# Substitutions in a minibinder against a YopX domain protein

The target was a YopX domain-containing protein from Bacteroidota: MKDKVMYNTMQEHWHQSELVGIDAIVFSDGSMKLIDISANENQEIKNTFGKEYHFSISGTTSLNEIIEKYDNDIWSVCQINDQITIDNLYNFVCGEGEMGNEGFIAKLDIDGKIVWSLYSTTSNPFCKLEYSNGRLRAVSTSNFAVIIDAYGDGITIDNYL

The starting design was a 91-residue minibinder: GVPFEILAVDGVNIMVQVNQELTEDDKVAIAYDIAKLFGLFKENEYANIDIRDKDGKLIYEVAVKFIDGELYVAIRDIETKEQTKRKVPVN

Structure prediction before any mutation:
């Protein structure tokens, strides 16, 4: 069941160009998955300056718990760098977060309301969105991509652009 | 400032090498020097700096962004995964 208070809170902040600025995916019902996008050294990968990025989910929580934990000091100003419309139903946006190492990807419904947002403090900004065969591809300025199933729940990394 | 060598540049990504251990202030100084060298004291300009040690090992990731007269510096330790943040006035 969606938490109407948490839904409205997310939409109010999105209207002000703000997202939950921690390493997480936040869903419109207020549920959250804690994530990590990080690199290990792999000098065979030239496009990323010898970095091999990995994605993992490290836990779950809720927006309400995070708001209480940090005394509501969790909202980060963001800027959209690219947008793509899928099937006349959803808009996907990506861009940069508050700091130069931060990036975000968000799914919006046709009315421009947040369905979910992904924020990373280690991905660097996302600068380009591509869509093909049900998969959204968000390219980071670090020259790797996050691959997201548009209608499923799969997330992977492409290190070989 | 602390001596460093620029090994590569690709867009906003900058790779440097250092020959000594770095304090937190040393890392901030490198970030400042790079921002000055690449002309990043303009609103919303940013760069991402990979710091490698004398053996070529990646040891820090440093992000800079210029906002409203200040250089924002985020430093991530590769081994510990801990991040610190600083603001440095430019004028």
């Amino acid at each position: 069941m969606k938490d109407k208070v948490m839904y409205n809170t997310m939409q109010e902040h999105w209207h002000q160009s703000e997202l939950v600025g921690i390493d997480a995916i936040v869903f419109s019902d207020g549920s959250m998955k804690l994530i990590d996008i990080s690199a290990n050294e792999n000098q065979e990968i030239k496009n990323t300056f010898g970095k091999e990025y990995h994605f993992s989910i490290s836990g779950t929580t809720s927006l309400n718990e995070i708001i209480e934990k940090y005394d509501n000091d969790i909202w980060s100003v963001c800027q959209i760098n690219d947008q793509i419309t899928i099937d006349n139903l959803y808009n996907f946006v990506c861009g940069e977060g508050e700091m130069g190492n931060e990036g975000f990807i968000a799914k919006l419904d046709i009315d421009g309301k947040i369905v979910w947002s992904l924020y990373s403090t280690t991905s660097n900004p996302f600068c380009k969105l591509e869509y093909s065969n049900g998969r959204l591809r968000a390219v980071s300025t670090s020259n790797f991509a996050v691959i997201i199933d548009a209608y499923g729940d799969g997330i992977t990394i492409d290190n070989y652009l | 400032g602390v001596p460093f060598e620029i090994l590569a540049v690709d867009g906003v990504n900058i790779m440097v090498q250092v020959n000594q251990e770095l304090t937190e202030d040393d890392k901030v100084a490198i970030a400042y020097d790079i921002a000055k060298l690449f002309g990043l004291f303009k609103e919303n300009e940013y760069a991402n700096i990979d710091i490698r040690d004398k053996d070529g090992k990646l040891i820090y990731e440093v992000a800079v962004k210029f906002i409203d007269g200040e250089l924002y510096v985020a430093i991530r330790d590769i081994e510990t995964k801990e991040q610190t943040k600083r603001k440095v006035p430019v004028n």

The site lay largely on target loops. Binder A8, D10, N13 and M15 gathered around target F49, while binder D50 and E61 formed salt bridges with target K51, and binder R52 with target E41. Further along the binder's strands, K65, Y72 and K85 met the target's E96–E102 stretch, and binder Y46 and N48 rested on target P125 and N124, respectively. All structures and binding outcomes here are computer predictions, not measurements.

1. The binder substitution M15→E, in strand 2, was disfavored by the calculation. Glutamate still lay against target F49, but binder A8 lost its contact with that ring. The cost may have come from this disturbed packing.

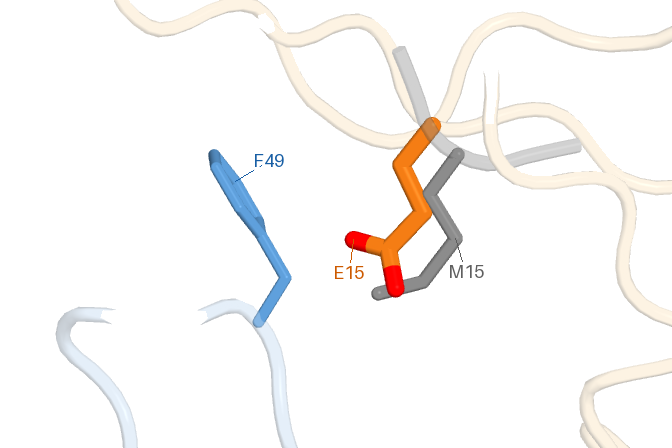
M15→E beside target F49, with the old side chain in gray, the new one in orange and the target in blue. Here and below, any dashes link polar atoms that lie close in one sampled model; some don't hold up in repeat predictions, and the text doesn't count them.

2. The calculation strongly disfavored D50→G, in strand 3. Aspartate had paired with target K51, and the variant could not be placed reliably on the target. Glycine removes the charge and tends to destabilize strands, so either effect could have contributed.

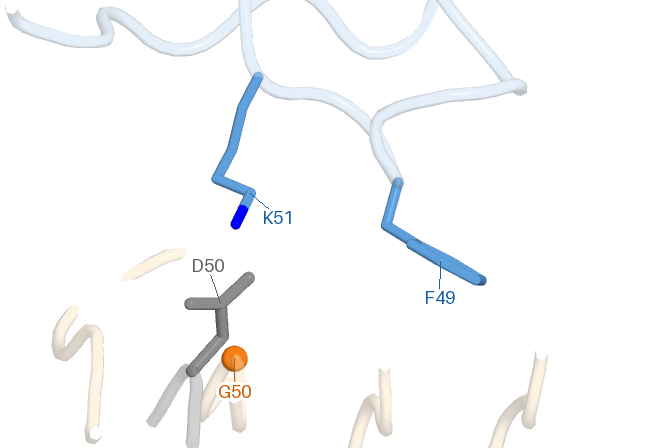
D50→G with target F49 and K51.

3. L58→M, in a binder loop, was disfavored relative to the running best, still the starting design. Both side chains leaned on target K51, so the contacts did not explain the difference.

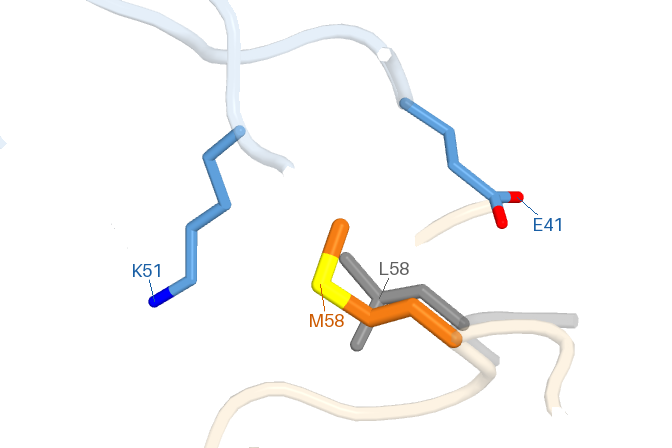
L58→M near target E41 and K51.

4. Y72→F, in strand 5, left the prediction essentially unchanged and was not kept. Either ring rested on target M99, suggesting that the tyrosine hydroxyl added little.

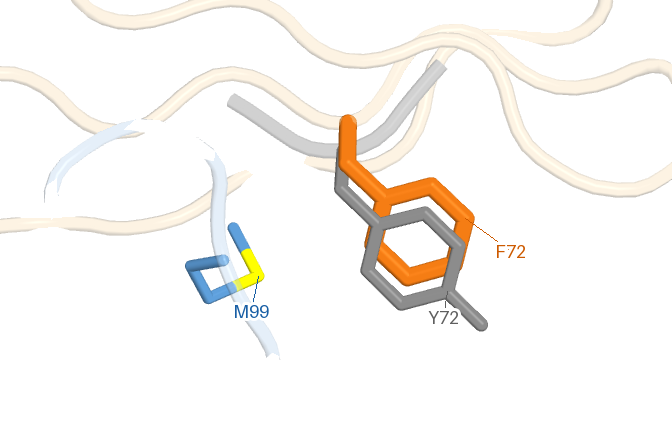
Y72→F beside target M99.

5. R52→L, in strand 3, was disfavored. Arginine had formed a salt bridge with target E41 and a hydrogen bond to the backbone of target F49, whereas the shorter, nonpolar leucine found no lasting partner. Binder L58, K65 and R76 also lost packing, and a new hydrogen bond from binder N44 to target Q79 evidently did not compensate.

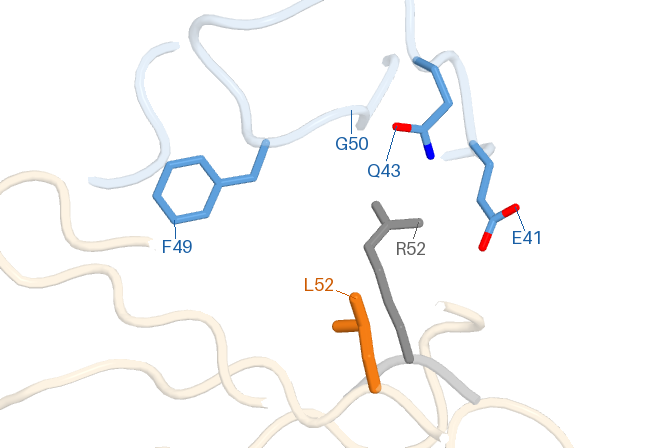
R52→L with target E41, Q43, F49 and G50.

6. N48→H, in strand 3, was strongly favored by the calculation and became the running best. Histidine kept asparagine's contact with target N124 while adding packing and a hydrogen bond to target T141. Its ring offers both a broad surface and polar nitrogens, which probably suited this polar patch. Elsewhere, binder Q83 gained a hydrogen bond to target T121.

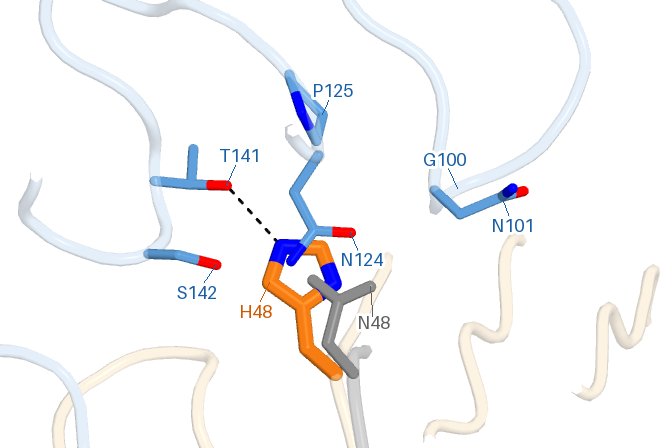
N48→H among target N101, N124, P125, T141 and S142.

7. The calculation was indifferent to A74→S, in strand 5, so alanine stayed. Packing against target N101 gave way to a hydrogen bond with the same residue. A hydroxyl must give up water to make such a bond, which may have made this an even trade.

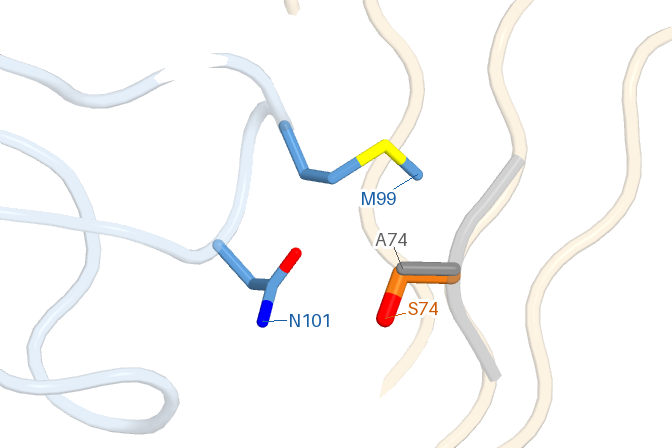
A74→S near target M99 and N101.

8. Together, H48→L and D50→E in strand 3 and K85→W in strand 6 were strongly disfavored. No dependable arrangement of the complex emerged. Leucine could not supply histidine's hydrogen bond to target T141, glutamate lengthened the side chain that had paired with target K51, and tryptophan added bulk where lysine had met target M99. Their separate effects remained unknown.

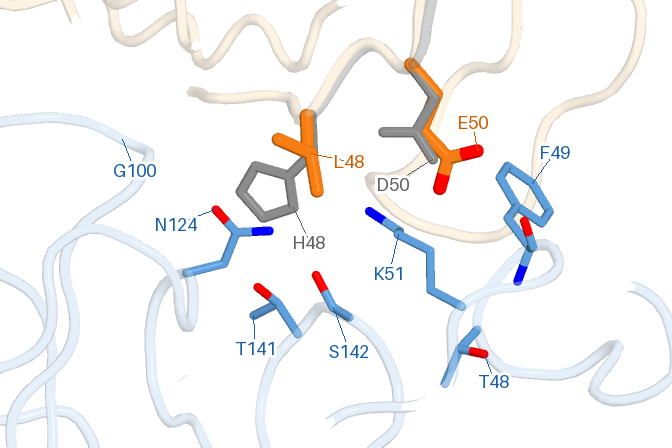
H48→L and D50→E, laid onto the earlier design's pose, with target F49, K51, N124 and T141.

9. The calculation strongly disfavored the combination of V9→K, A63→K and V73→I, in strands 1, 4 and 5. Binder positions 9 and 73 only grazed the target before and after. K63 kept alanine's contacts with target G100 and N101 and reached target N124, but brought a positive charge close to target K51. Binder L58 also lost contact with target K51, and binder Q83 with target T121. Repulsion was a plausible cause, though no substitution was tested alone.

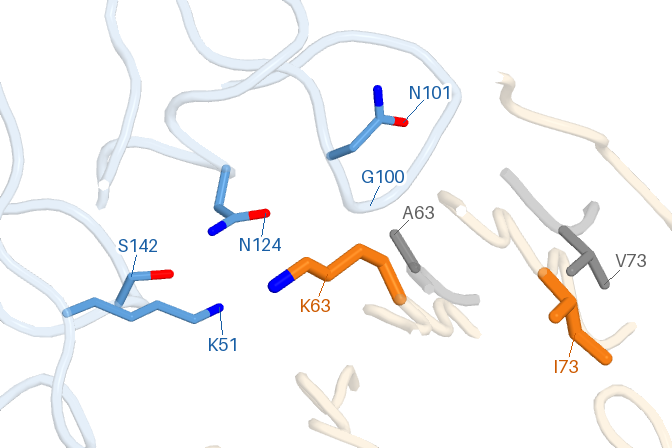
A63→K and V73→I with target K51, G100, N101 and N124.

10. I67→F in strand 4, with Y72→R and R76→F in strand 5, was favored, and all three entered the running best. R72 preserved the packing against target M99 and added a hydrogen bond to the backbone of target E98. Binder position 67 went from brushing target E98 to brushing target Q79, while F76 gave up arginine's contact with target T122. Binder L58 gained packing with target E41, and binder Q83 a hydrogen bond to the backbone of target T121. The gain could not be assigned to any one substitution.

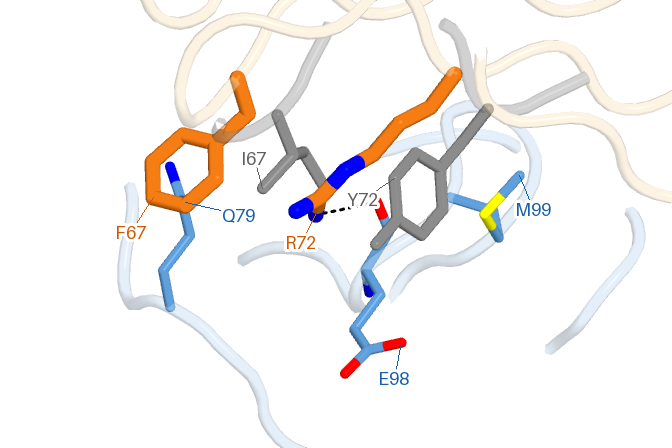
Y72→R and I67→F near target Q79, E98 and M99.

11. Q83→S, in strand 6, was neither favored nor disfavored, and glutamine was retained. The shorter serine lost the hydrogen bonds to target N101 and the backbone of target T121, which suggested that they contributed little.

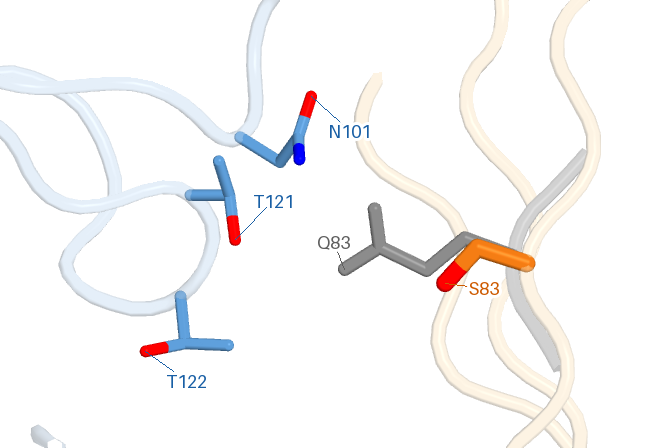
Q83→S with target N101, T121 and T122.

12. M15→A made no appreciable difference to the calculation and was not carried forward. Alanine still touched target F49, so methionine's length appeared unnecessary there.

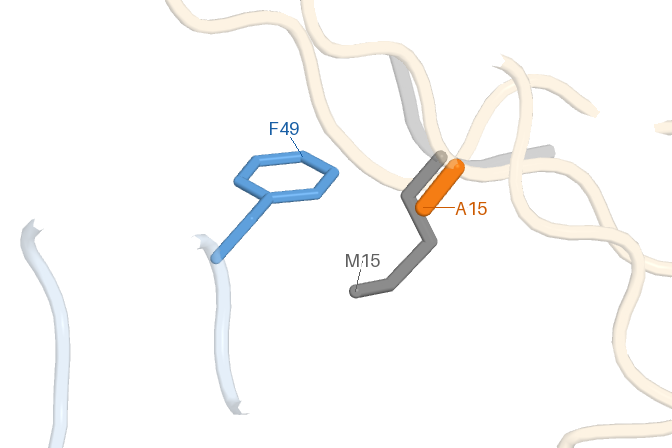
M15→A beside target F49.

13. The calculation favored Y46→K, in strand 3, giving a new running best. Tyrosine had rested on target P125 and T141. Lysine kept the first contact, gave up the second, and lay against target E96 in a salt bridge. Binder K65 also gained a hydrogen bond to target Q79, while binder A63 lost contact with target G100. A positive charge beside this acidic part of the target was the likely benefit.

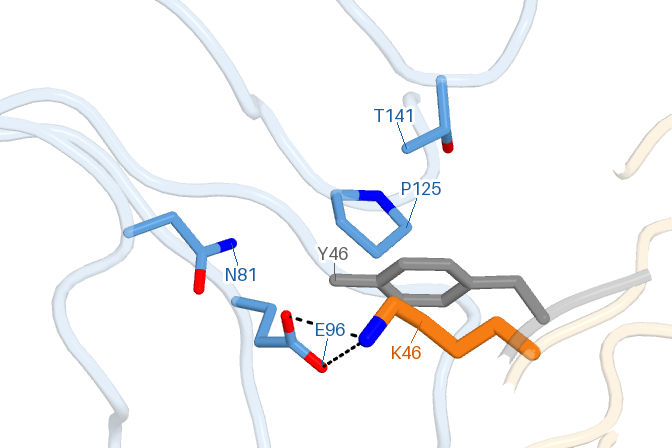
Y46→K among target N81, E96, P125 and T141.

14. M15→E, repeated on the new running best, was about neutral and was not kept. Glutamate again took methionine's place against target F49, but this time binder A8 held its contact. Binder D10 gained a hydrogen bond to target N143, and binder K85 a salt bridge to target E102. The contrast with variant 1 showed that a substitution's effect can depend on the rest of the design.

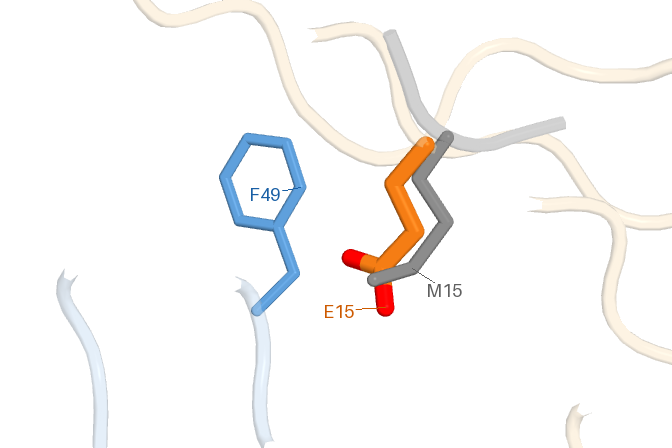
M15→E next to target F49.

15. K46→R, K65→E and R72→N, across strands 3 to 5, were strongly disfavored as a set. R46 kept the salt bridge to target E96 but lost its packing, and N72 held target M99 but released target E98. Binder K65 had engaged target Q79, E96, G97, M99 and G100, whereas E65 merely set a negative charge near target E96. Binder N44 and K87 lost their contacts too, although binder A63 and K85 gained some. Charge reversal probably hurt, but its share was not isolated.

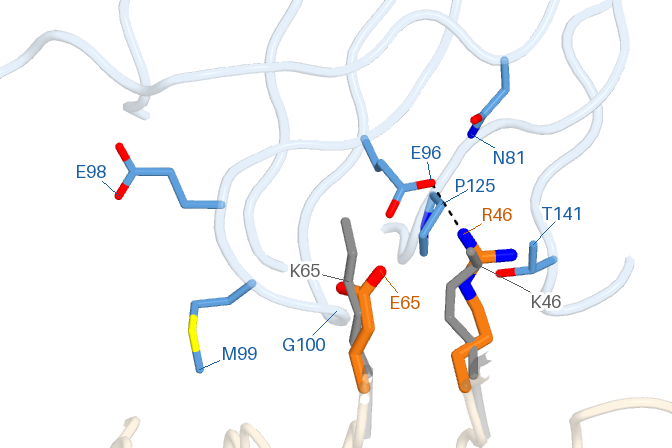
K65→E and K46→R with target E96, E98, M99, G100 and P125.

16. The calculation disfavored R52→F. Phenylalanine lost arginine's links to target E41 and the backbone of target F49 without finding a stable replacement, and binder A8 slipped off target F49. Together with variant 5, this suggested that hydrophobic bulk could not replace arginine's charge and hydrogen bonding.

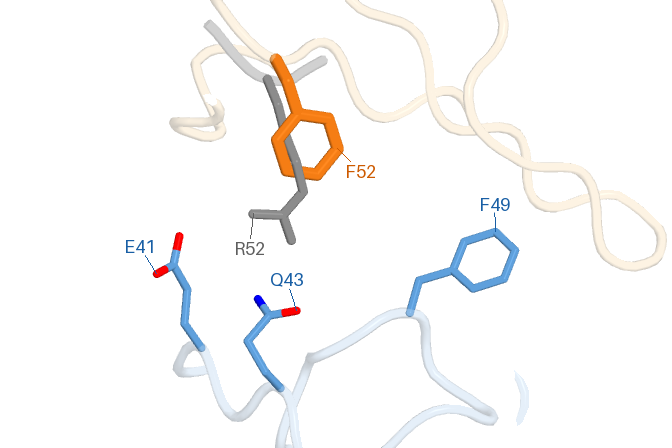
R52→F near target E41, Q43 and F49.

17. A variant combining I14→A, K46→R and R72→H was strongly disfavored. Binder position 14, in strand 2, remained marginal to the interface, and R46 kept lysine's contacts with target E96 and P125. H72 stayed on target M99 but lost target E98, and binder N44 and K87 again lost their contacts while binder A63 regained target G100. Weaker engagement of the target's E98 loop may have mattered, as may poorer packing within the binder after shortening I14, but these could not be separated.

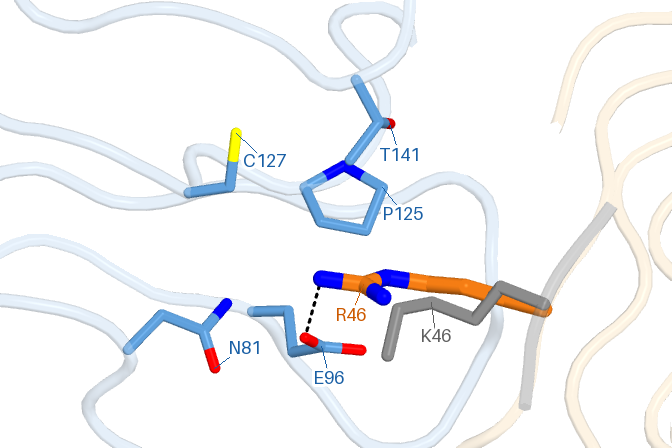
K46→R among target N81, E96, P125, C127 and T141.

The best design overall was variant 13, which carried Y46→K, N48→H, I67→F, Y72→R and R76→F. The calculation strongly favored it over the start and predicted its interface with confidence.

Its sequence was: GVPFEILAVDGVNIMVQVNQELTEDDKVAIAYDIAKLFGLFKENEKAHIDIRDKDGKLIYEVAVKFFDGELRVAIFDIETKEQTKRKVPVN

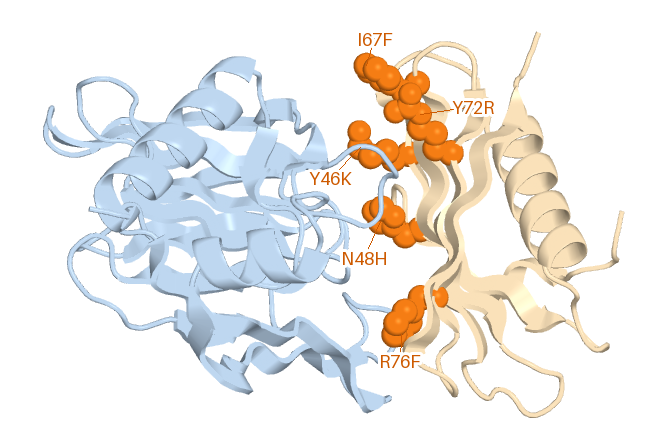
The whole final complex, with the target in pale blue, the binder in pale orange and the side chains that differ from the start as orange spheres.

Against this target, the predictions favored a binder whose strand 3 matched the polar groups opposite it: lysine at 46 for target E96, histidine at 48 for target N124 and T141, aspartate at 50 for target K51, and arginine at 52 for target E41 and the F49 backbone. They also favored designs with long, positive side chains at binder positions 65 and 72, facing the target's acidic E96–M99 stretch, though that evidence came from combined substitutions.

Binder positions 74 and 83 tolerated serine, and position 15 tolerated alanine, while glutamate there depended on context. The predictions argued against glycine at binder position 50, hydrophobic replacements at 52 and methionine at 58. More tentatively, they argued against bringing like charges together, as with binder lysine at 63 near target K51 or binder glutamate at 65 near target E96.